Mutating an antibody Fv against a viral helix-turn-helix protein

The target is a putative DNA-binding, helix-turn-helix domain protein from a viral metagenome: MKRRNDMDVCADILRTVKEKGGAKKTHLVYGANLNFKMVNRYMKRLLIAGLVVHEAGHGSRDRGLYNITEEGETYLKRYMDATDMLGPMVEVSA

The starting Fv, with heavy (H:) and light (L:) chains each numbered sequentially, is: VH: QVQLQQSGAELVKPGASVKLSCKASGYISTFDWMYWVKQRPGQGLEWIGEIDTEFGITNFNEKFKSKATLTVDKSSSTAYMQLSSLTSEDSAVYYCTRGYLMTYWGQGTLVTVSA VL: DIQMTQSPASLSVSVGETVTITCRASENLYNILAWYQQKQGKSPQLLVYAASRLADGVPSRFSGSGSGTQYSLKINSLQSEDFGSYYCQHFSDDIYTFGGGTKLEIK

Predicted structure:
Amino acid sequence: MKRRNDMDVCADILRTVKEKGGAKKTHLVYGANLNFKMVNRYMKRLLIAGLVVHEAGHGSRDRGLYNITEEGETYLKRYMDATDMLGPMVEVSA
Amino acid sequence: QVQLQQSGAELVKPGASVKLSCKASGYISTFDWMYWVKQRPGQGLEWIGEIDTEFGITNFNEKFKSKATLTVDKSSSTAYMQLSSLTSEDSAVYYCTRGYLMTYWGQGTLVTVSA
Amino acid sequence: DIQMTQSPASLSVSVGETVTITCRASENLYNILAWYQQKQGKSPQLLVYAASRLADGVPSRFSGSGSGTQYSLKINSLQSEDFGSYYCQHFSDDIYTFGGGTKLEIK
């Protein structure tokens, strides 16, 4: 399995968030094949860039969900368009 | 909604250590980070480092790796920064700030290092 | 190591004027840039993130723009509460970098 670059990982996270219609951290660990440390690093980049937002939960037990933004959808579309021009080059690794 | 209350001013001698606290009111969410920022008098802002409040994972500005130690006590919703081997260069206001966008800021703690 | 330079370092202006503050970087920031306001004796407050997105509760007279290596914060029709210092900030390679600041003073 070849190592993904940062763009590949971000796309996997955004795809997972979009497919879930809102994601919890555990969804990202399994959906993007990352450990918690890596999920934290990439999620910070995506949140700061405005590609994902956190919709806060209600009450102490509801940690809320992370959702894709319009800008994140654009990133994912552009990423997929670029990879379609070159063919499948991305593999997910643990 | 989230408020950060920092510990009071510190007057310390060179070579000593100091431990600053930052108590959050509100719930800790996933992907939330607590950050520490230094501001010397009349100067700008300088990022010291961060701690992931869920797992305690830290990351530092290289300049501060041997200077600062970050911890979190989740049961009291309090973050701590210990500054060691203090010199006059460490005299500053230290802010804690929280949220992935550094949205919530404490009031700052003045540390004065004086012989 | 990203170098970020804010200009001007200070600016004297009157209420009602329009102000533009710039942040120039030594390399592409990919729109990962925020603006903070720090009023005298107060903590910083977030104004703009992702180059152009206003933080919640920030008046629409504030706007961010730019791309690549150059970004701007614009304040239309300056209000008396807008005086203070302004900082740009970038995040990359797990490092946060603040600009040197711009002090906005009443003329």
């Amino acid at each position: 399995m070849k190592r993904r670059n940062d763009m590949d990982v971000c796309a996997d996270i955004l795809r997972t968030v979009k497919e879930k219609g809102g994601a919890k951290k555990t969804h990202l660990v399994y959906g993007a094949n990352l450990n918690f440390k890596m999920v934290n690093r990439y999620m910070k980049r995506l949140l700061i860039a405005g590609l994902v937002v956190h919709e806060a939960g209600h009450g102490s037990r509801d940690r809320g969900l992370y959702n894709i933004t319009e800008e994140g959808e654009t990133y994912l579309k552009r990423y997929m368009d670029a990879t379609d021009m070159l063919g499948p080059m991305v593999e997910v690794s643990a | 909604q989230v408020q950060l209350q920092q510990s009071g001013a510190e007057l310390v001698k060179p070579g000593a250590s100091v431990k600053l606290s930052c108590k959050a009111s509100g719930y800790i969410s996933t992907f939330d980070w607590m950050y520490w920022v230094k501001q010397r008098p009349g100067q700008g802002l300088e990022w010291i480092g961060e701690i992931d409040t869920e797992f305690g994972i830290t990351n530092f500005n290289e300049k501060f790796k041997s200077k600062a130690t970050l911890t979190v006590d989740k049961s009291s919703s309090t973050a701590y920064m210990q500054l060691s081997s203090l010199t006059s260069e460490d005299s500053a206001v230290y802010y804690c700030t929280r949220g992935y966008l550094m949205t919530y800021w404490g009031q700052g703690t003045l540390v004065t290092v004086s012989a | 190591d990203i170098q970020m330079t804010q200009s001007p370092a200070s600016l004297s202006v009157s209420v009602g004027e329009t102000v533009t503050i710039t942040c120039r970087a030594s390399e592409n920031l990919y729109n990962i840039l925020a603006w903070y306001q720090q009023k005298q004796g107060k903590s910083p407050q977030l104004l703009v993130y992702a180059a152009s997105r206003l933080a919640d509760g920030v008046p629409s007279r504030f706007s961010g723009s730019g791309s690549g290596t150059q970004y701007s914060l614009k304040i239309n029709s300056l209000q008396s509460e807008d005086f203070g210092s302004y900082y740009c900030q970038h995040f990359s390679d797990d490092i946060y970098t603040f600009g040197g600041g711009t002090k906005l003073e009443i003329k």

All structures and binding effects here are inferred by computation, not measured.

Carrying H:F31Y + H:D52L, the binder forms a predicted interaction far weaker than that of the starting design, our first baseline. H:Phe31 normally nestles among target Lys25, Leu28, Val39, Met43 and Tyr66, while H:Asp52 hydrogen-bonds to target Asn40. The mutant cannot be placed reliably. A hydroxyl in a greasy pocket, the loss of a hydrogen bond, or both could be responsible.

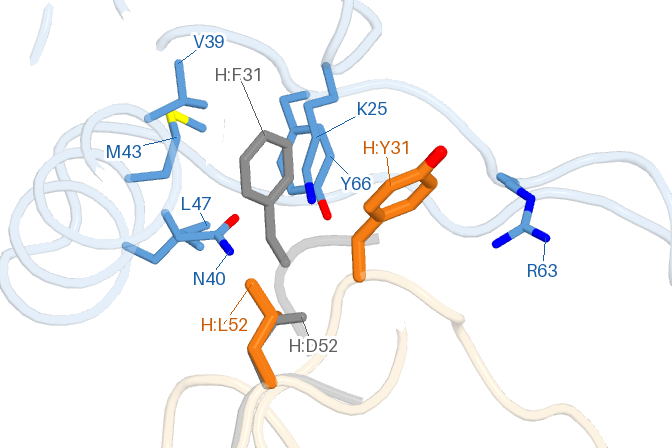
H:F31Y + H:D52L overlaid on the earlier pose near target Val39, Asn40, Met43 and Tyr66, with old side chains gray, new ones orange and target residues blue. Only one of the repeated predictions is pictured each time, with dashes for its possible hydrogen bonds; only those that persist from model to model count as bonds in the text.

Of the baseline and the H:Y100G + L:F91R mutant, the better predicted binder is the baseline, by far. H:Tyr100 rests on target Leu47, and L:Phe91 on target Lys44 and Ile48. No dependable complex emerges without these CDR3 rings. The arginine would also bring positive charge to an already basic helix.

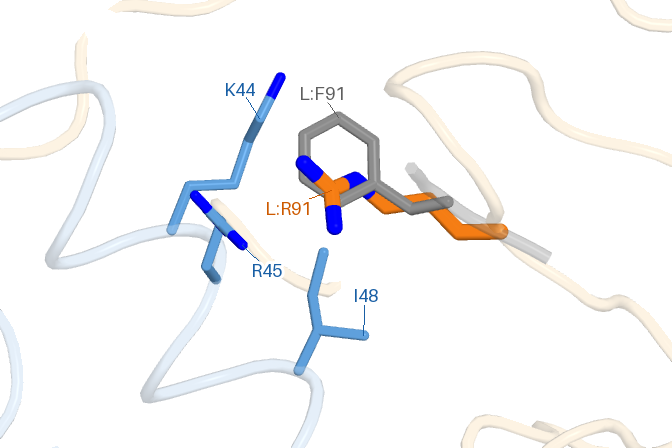
L:F91R beside target Lys44, Arg45 and Ile48.

What L:R53K produces is tighter predicted binding, and this mutant becomes the baseline. The CDR-L2 arginine has no lasting contact, whereas lysine forms a salt bridge with target Glu71. The charge is unchanged, so side-chain geometry probably matters. Farther away, H:Ser29 gains a hydrogen bond to target Tyr66, and the H:Thr30 backbone gains one to target Lys25.

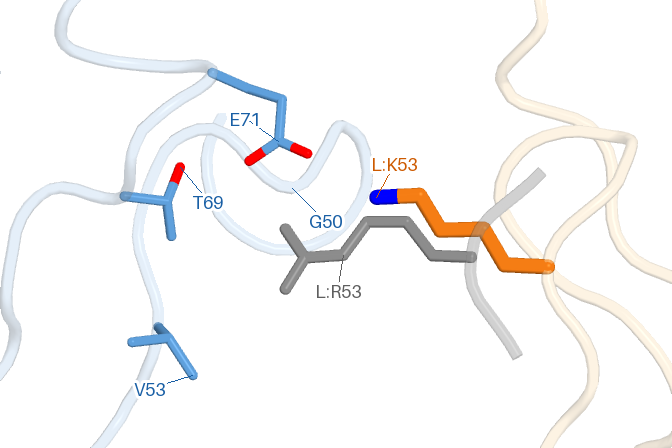
L:R53K with target Gly50, Val53, Thr69 and Glu71.

If H:W33Y + L:Y30W is made, the binder is expected to bind much worse. H:Trp33 lies against target Asn40 and Lys44, while L:Tyr30 has no regular partner. Tyrosine may cover that helix less well than tryptophan, but the mutant's placement is uncertain and either mutation could be at fault.

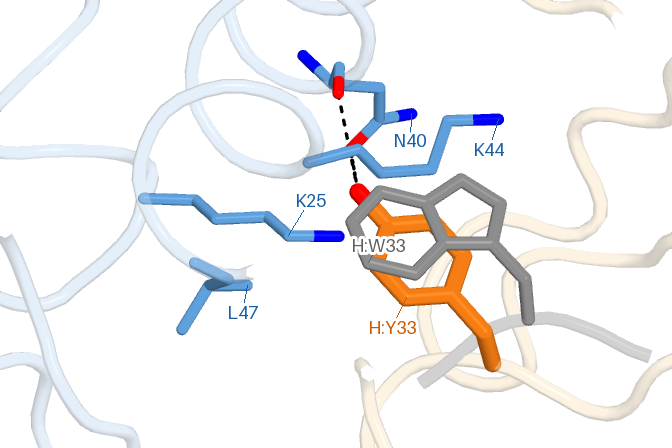
H:W33Y among target Lys25, Asn40, Lys44 and Leu47.

When you put L:S92D into the binder, predicted affinity falls sharply. This CDR-L3 serine makes no consistent contact and the mutant has no trustworthy binding mode, so contacts do not explain the loss. Perhaps aspartate disturbs the loop that presents L:Phe91.

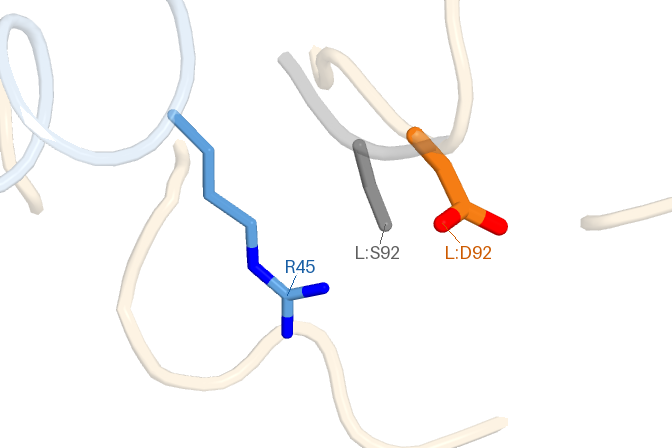
L:S92D near target Arg45.

Carrying H:E50L + L:D94E, the binder is modelled to interact far more weakly than the baseline. H:Glu50 forms a salt bridge with target Lys44, as L:Asp94 does with target Arg41. Leucine cannot keep the former, and the longer glutamate may misalign the latter, though the mutant's structure is too uncertain to tell.

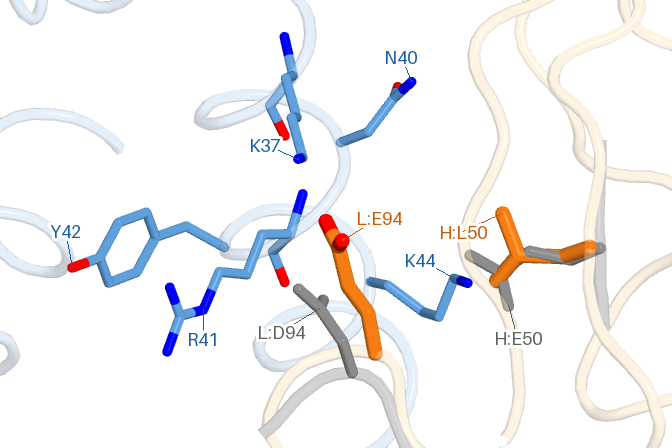
H:E50L + L:D94E overlaid on the earlier pose near target Asn40, Arg41 and Lys44.

Between the baseline and H:E54Q + L:Y96V, the prediction strongly favors the baseline. There H:Glu54 pairs with target Arg63, and L:Tyr96 leans on target Lys44. Glutamine removes the charge and valine shortens the reach, either of which might explain why no convincing complex forms.

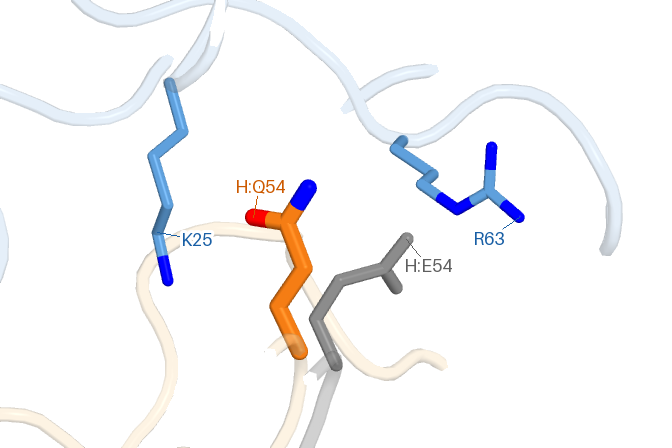
H:E54Q overlaid on the earlier pose with target Lys25 and Arg63.

What H:F31L + H:D32N produces is much weaker computed binding. In the baseline, H:Phe31 fills its pocket and hydrogen-bonds through its backbone to target Tyr66, while H:Asp32 has no stable contact. The missing ring is thus the likelier cause, although the mutations are not separated and the mutant's orientation is unresolved.

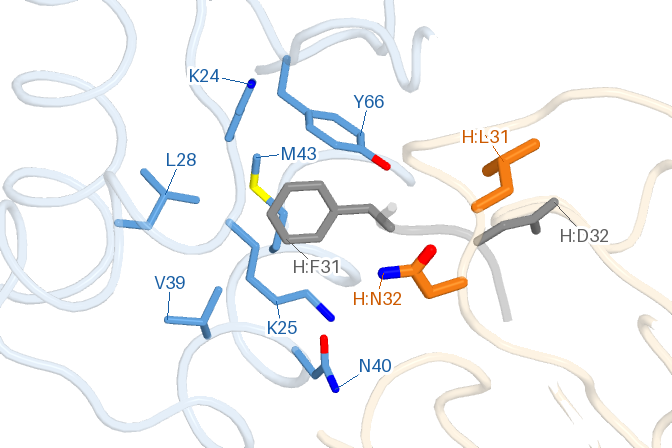
H:F31L + H:D32N overlaid on the earlier pose near target Leu28, Val39, Met43 and Tyr66.

If L:F91L is made, the binder is predicted to bind worse. Leucine still touches target Lys44 and Ile48, but the hydrogen bonds from H:Ser29 to target Tyr66 and from H:Thr30 to target Lys25 disappear. A broad ring here may help seat the whole Fv.

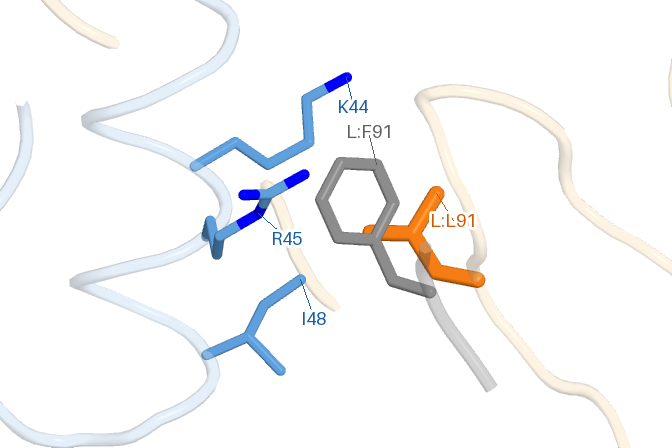
L:F91L against target Lys44, Arg45 and Ile48.

When you put H:T30D + H:Y100P into the binder, predicted affinity rises, and both mutations join the baseline. H:Thr30 touches target Arg63 and bonds through its backbone to target Lys25. H:Asp30 makes a salt bridge with that arginine, hydrogen-bonds to the backbone of that lysine, and uses its own backbone to bond to target Tyr66. H:Pro100 keeps the tyrosine's contact with target Leu47 but not Ile48, and L:Lys53 now reaches target Gly50. An acid in basic surroundings plausibly helps, though proline may contribute too.

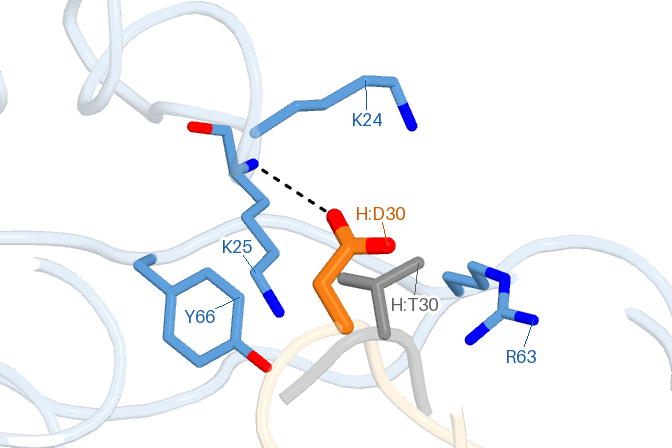
H:T30D with target Lys24, Lys25, Arg63 and Tyr66.

Carrying H:F31W + H:W33E, the binder has a much weaker predicted interaction than the baseline. H:Trp31 stays at the pocket but loses target Leu28 and Asn40, suggesting a poorer fit. H:Glu33 trades packing against target Asn40 and Lys44 for a salt bridge to that lysine. Meanwhile H:Asp30 loses its bond to target Tyr66, and H:Glu54 its current salt bridge to target Lys25.

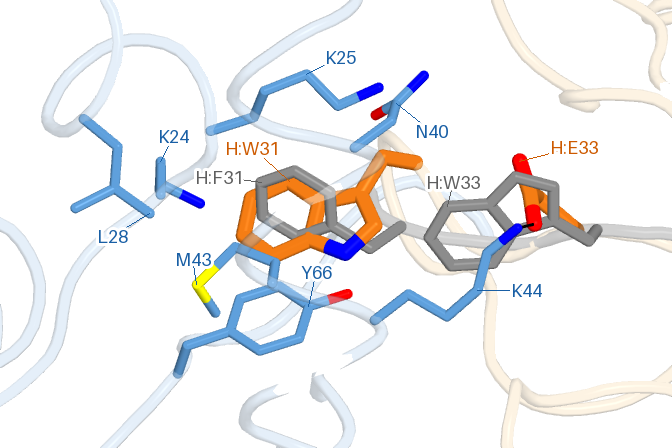
H:F31W + H:W33E near target Lys25, Leu28, Met43, Lys44 and Tyr66.

Of the baseline and the H:I28T mutant, neither is clearly the better predicted binder, so the baseline stays. Isoleucine lies against target Arg63, while threonine only grazes target His54 and Arg63. This CDR-H1 packing seems to contribute little.

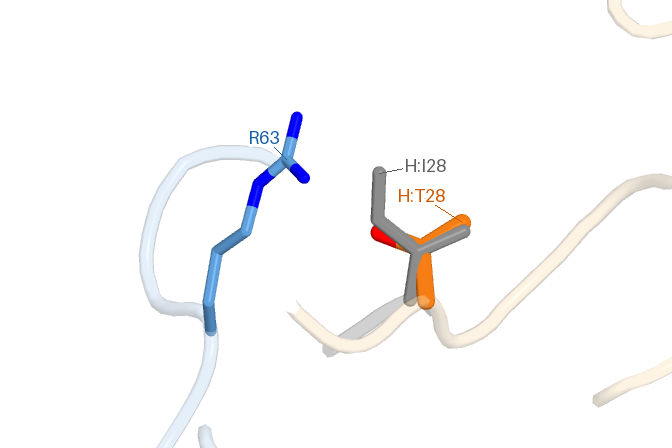
H:I28T beside target Arg63.

What L:F91Y produces is far weaker predicted binding. Phenylalanine sits against target Lys44 and Ile48, yet with tyrosine no reliable complex is found. The only difference is a hydroxyl, which may be costly to bury there without a partner.

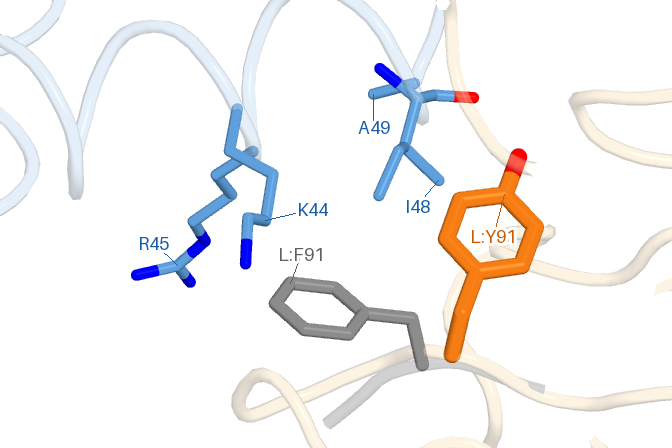
L:F91Y overlaid on the earlier pose with target Lys44, Arg45, Ile48 and Ala49.

If H:Y35E + L:F91W is made, the binder is expected to bind better, and the pair is carried forward. L:Trp91 keeps target Lys44 and Ile48 and extends to Arg45. An indole suits both aliphatic surfaces and cationic groups. H:Tyr35 only brushes target Lys44 and H:Glu35 has no persistent contact, so tryptophan is the more visible explanation, but its effect is not isolated.

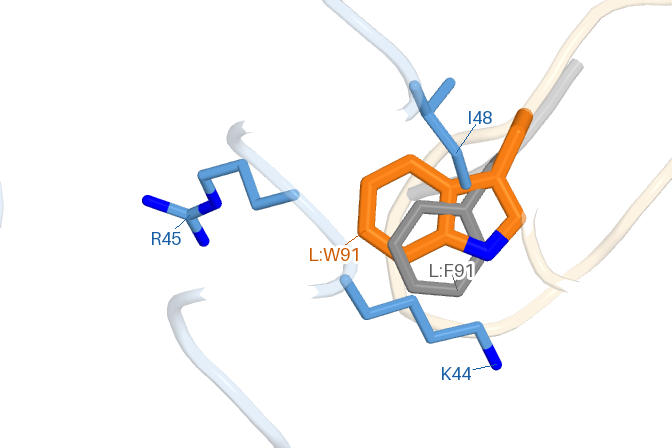
L:F91W against target Lys44, Arg45 and Ile48.

When you put H:I28D + H:F31I into the binder, computed affinity falls. H:Asp28 touches target Ala56 in place of Arg63, and H:Ile31 no longer engages the pocket. H:Asp32 gains a hydrogen bond to target Tyr66, but H:Asp30 loses its own, along with its packing against target Lys25, and H:Ser29 leaves target His54. CDR-H1 appears to shift.

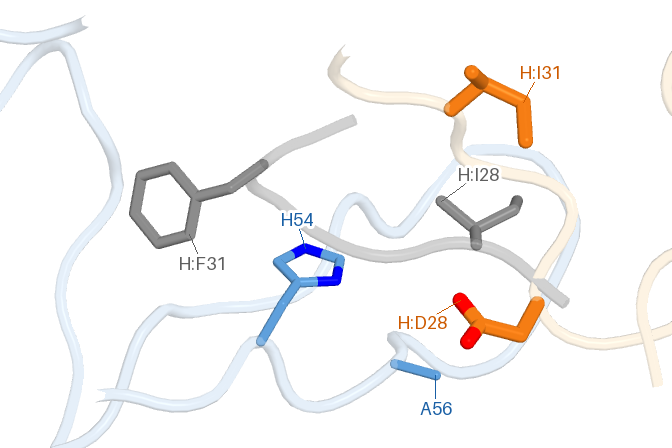
H:I28D + H:F31I near target His54 and Ala56, with the old binder overlaid on the new pose.

Carrying H:D30G + H:F31L, the binder is predicted to interact more weakly than the baseline. Glycine gives up the aspartate's polar contacts and merely skims target His54 and Arg63, while leucine fails to hold the pocket. H:Tyr27 picks up target Arg63, but H:Glu54 loses target Lys25 and Asn40. Again, the new contacts seem not to repay the old.

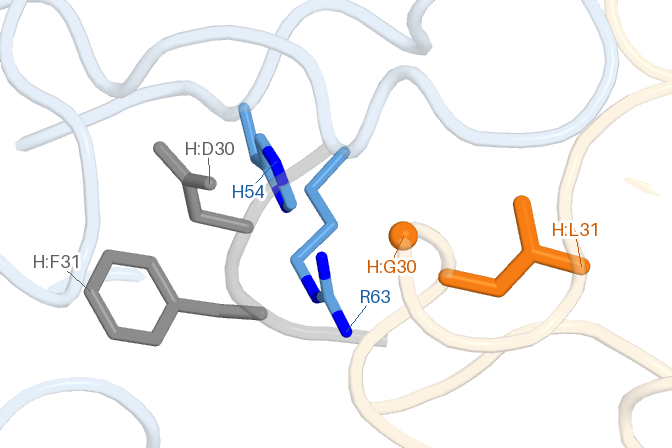
H:D30G + H:F31L near target His54 and Arg63, with the old binder overlaid on the new pose.

Of the baseline and H:P100T + L:I32V, the baseline is much the better predicted binder. Threonine touches target Lys44, Leu47 and Ile48, as proline now does, and L:Val32 meets target Ile48 instead of Ala49. Hydrogen bonds from H:Asp30 to target Tyr66 and H:Glu54 to target Asn40 vanish, but other contacts appear, including a salt bridge from H:Glu35 to target Lys44. These exchanges hardly explain so large a loss; altered loop shape is one possibility.

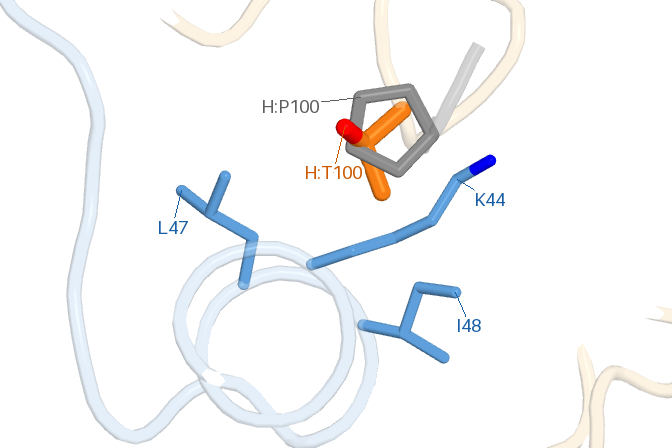
H:P100T with target Lys44, Leu47 and Ile48.

What H:E54S + L:W91D produces is much weaker modelled binding. Serine lacks the charge and reach with which H:Glu54 engages target Lys25 and Asn40. Aspartate, despite its complementary charge, probably cannot replace the indole lying across target Lys44, Arg45 and Ile48. The mutant finds no credible position on the target.

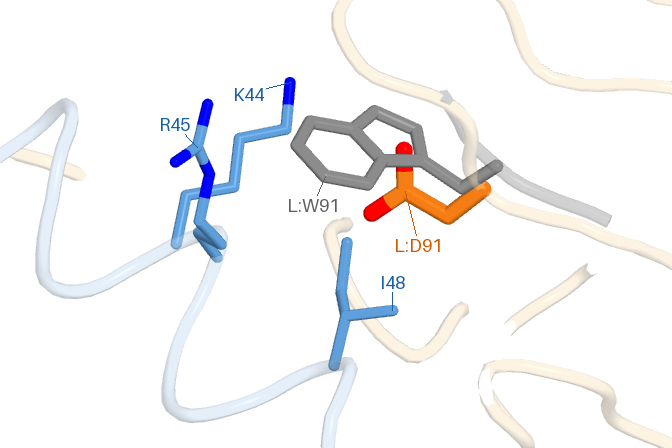
L:W91D beside target Lys44, Arg45 and Ile48.

The best design carries H:T30D + H:Y35E + H:Y100P + L:R53K + L:F91W. It is predicted to bind far better than the start, with moderate confidence in its interface. Its sequence is: VH: QVQLQQSGAELVKPGASVKLSCKASGYISDFDWMEWVKQRPGQGLEWIGEIDTEFGITNFNEKFKSKATLTVDKSSSTAYMQLSSLTSEDSAVYYCTRGPLMTYWGQGTLVTVSA VL: DIQMTQSPASLSVSVGETVTITCRASENLYNILAWYQQKQGKSPQLLVYAASKLADGVPSRFSGSGSGTQYSLKINSLQSEDFGSYYCQHWSDDIYTFGGGTKLEIK

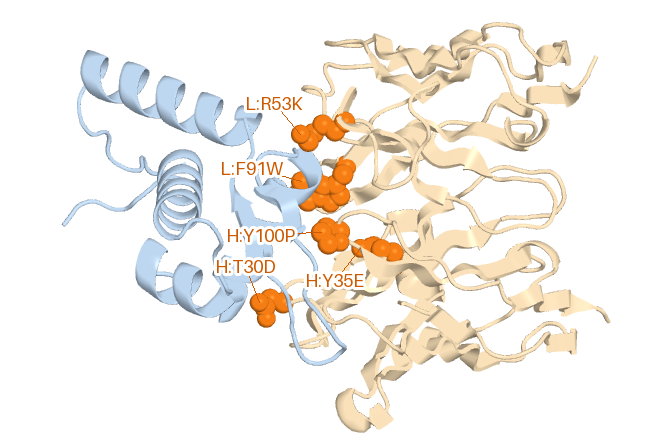
The final complex, with the target pale blue, the binder pale orange and the mutated side chains as orange spheres.

For this target, the predictions favor aromatic anchors surrounded by well-placed acids. H:Phe31 fills the target's Leu28, Val39, Met43 and Tyr66 pocket, and every mutant replacing it fares worse, though always with a second mutation. H:Trp33, L:Trp91, L:Tyr96 and H:Pro100 cover the target helix from Asn40 to Ile48. Around them, H:Asp30, H:Glu50 and H:Glu54 pair with target Arg63, Lys44 and Lys25 respectively, and H:Asp52 bonds to target Asn40. The acidic target Glu71 is better served by lysine than arginine at L:53, while H:28 accepts isoleucine or threonine.

The predictions disfavor leucine or tyrosine at L:91, and mutants that trade the aromatic anchors for charges or strip away paired acids. Nor do they reward negative charge everywhere: basic as this surface is, L:92 does much better as serine than as aspartate.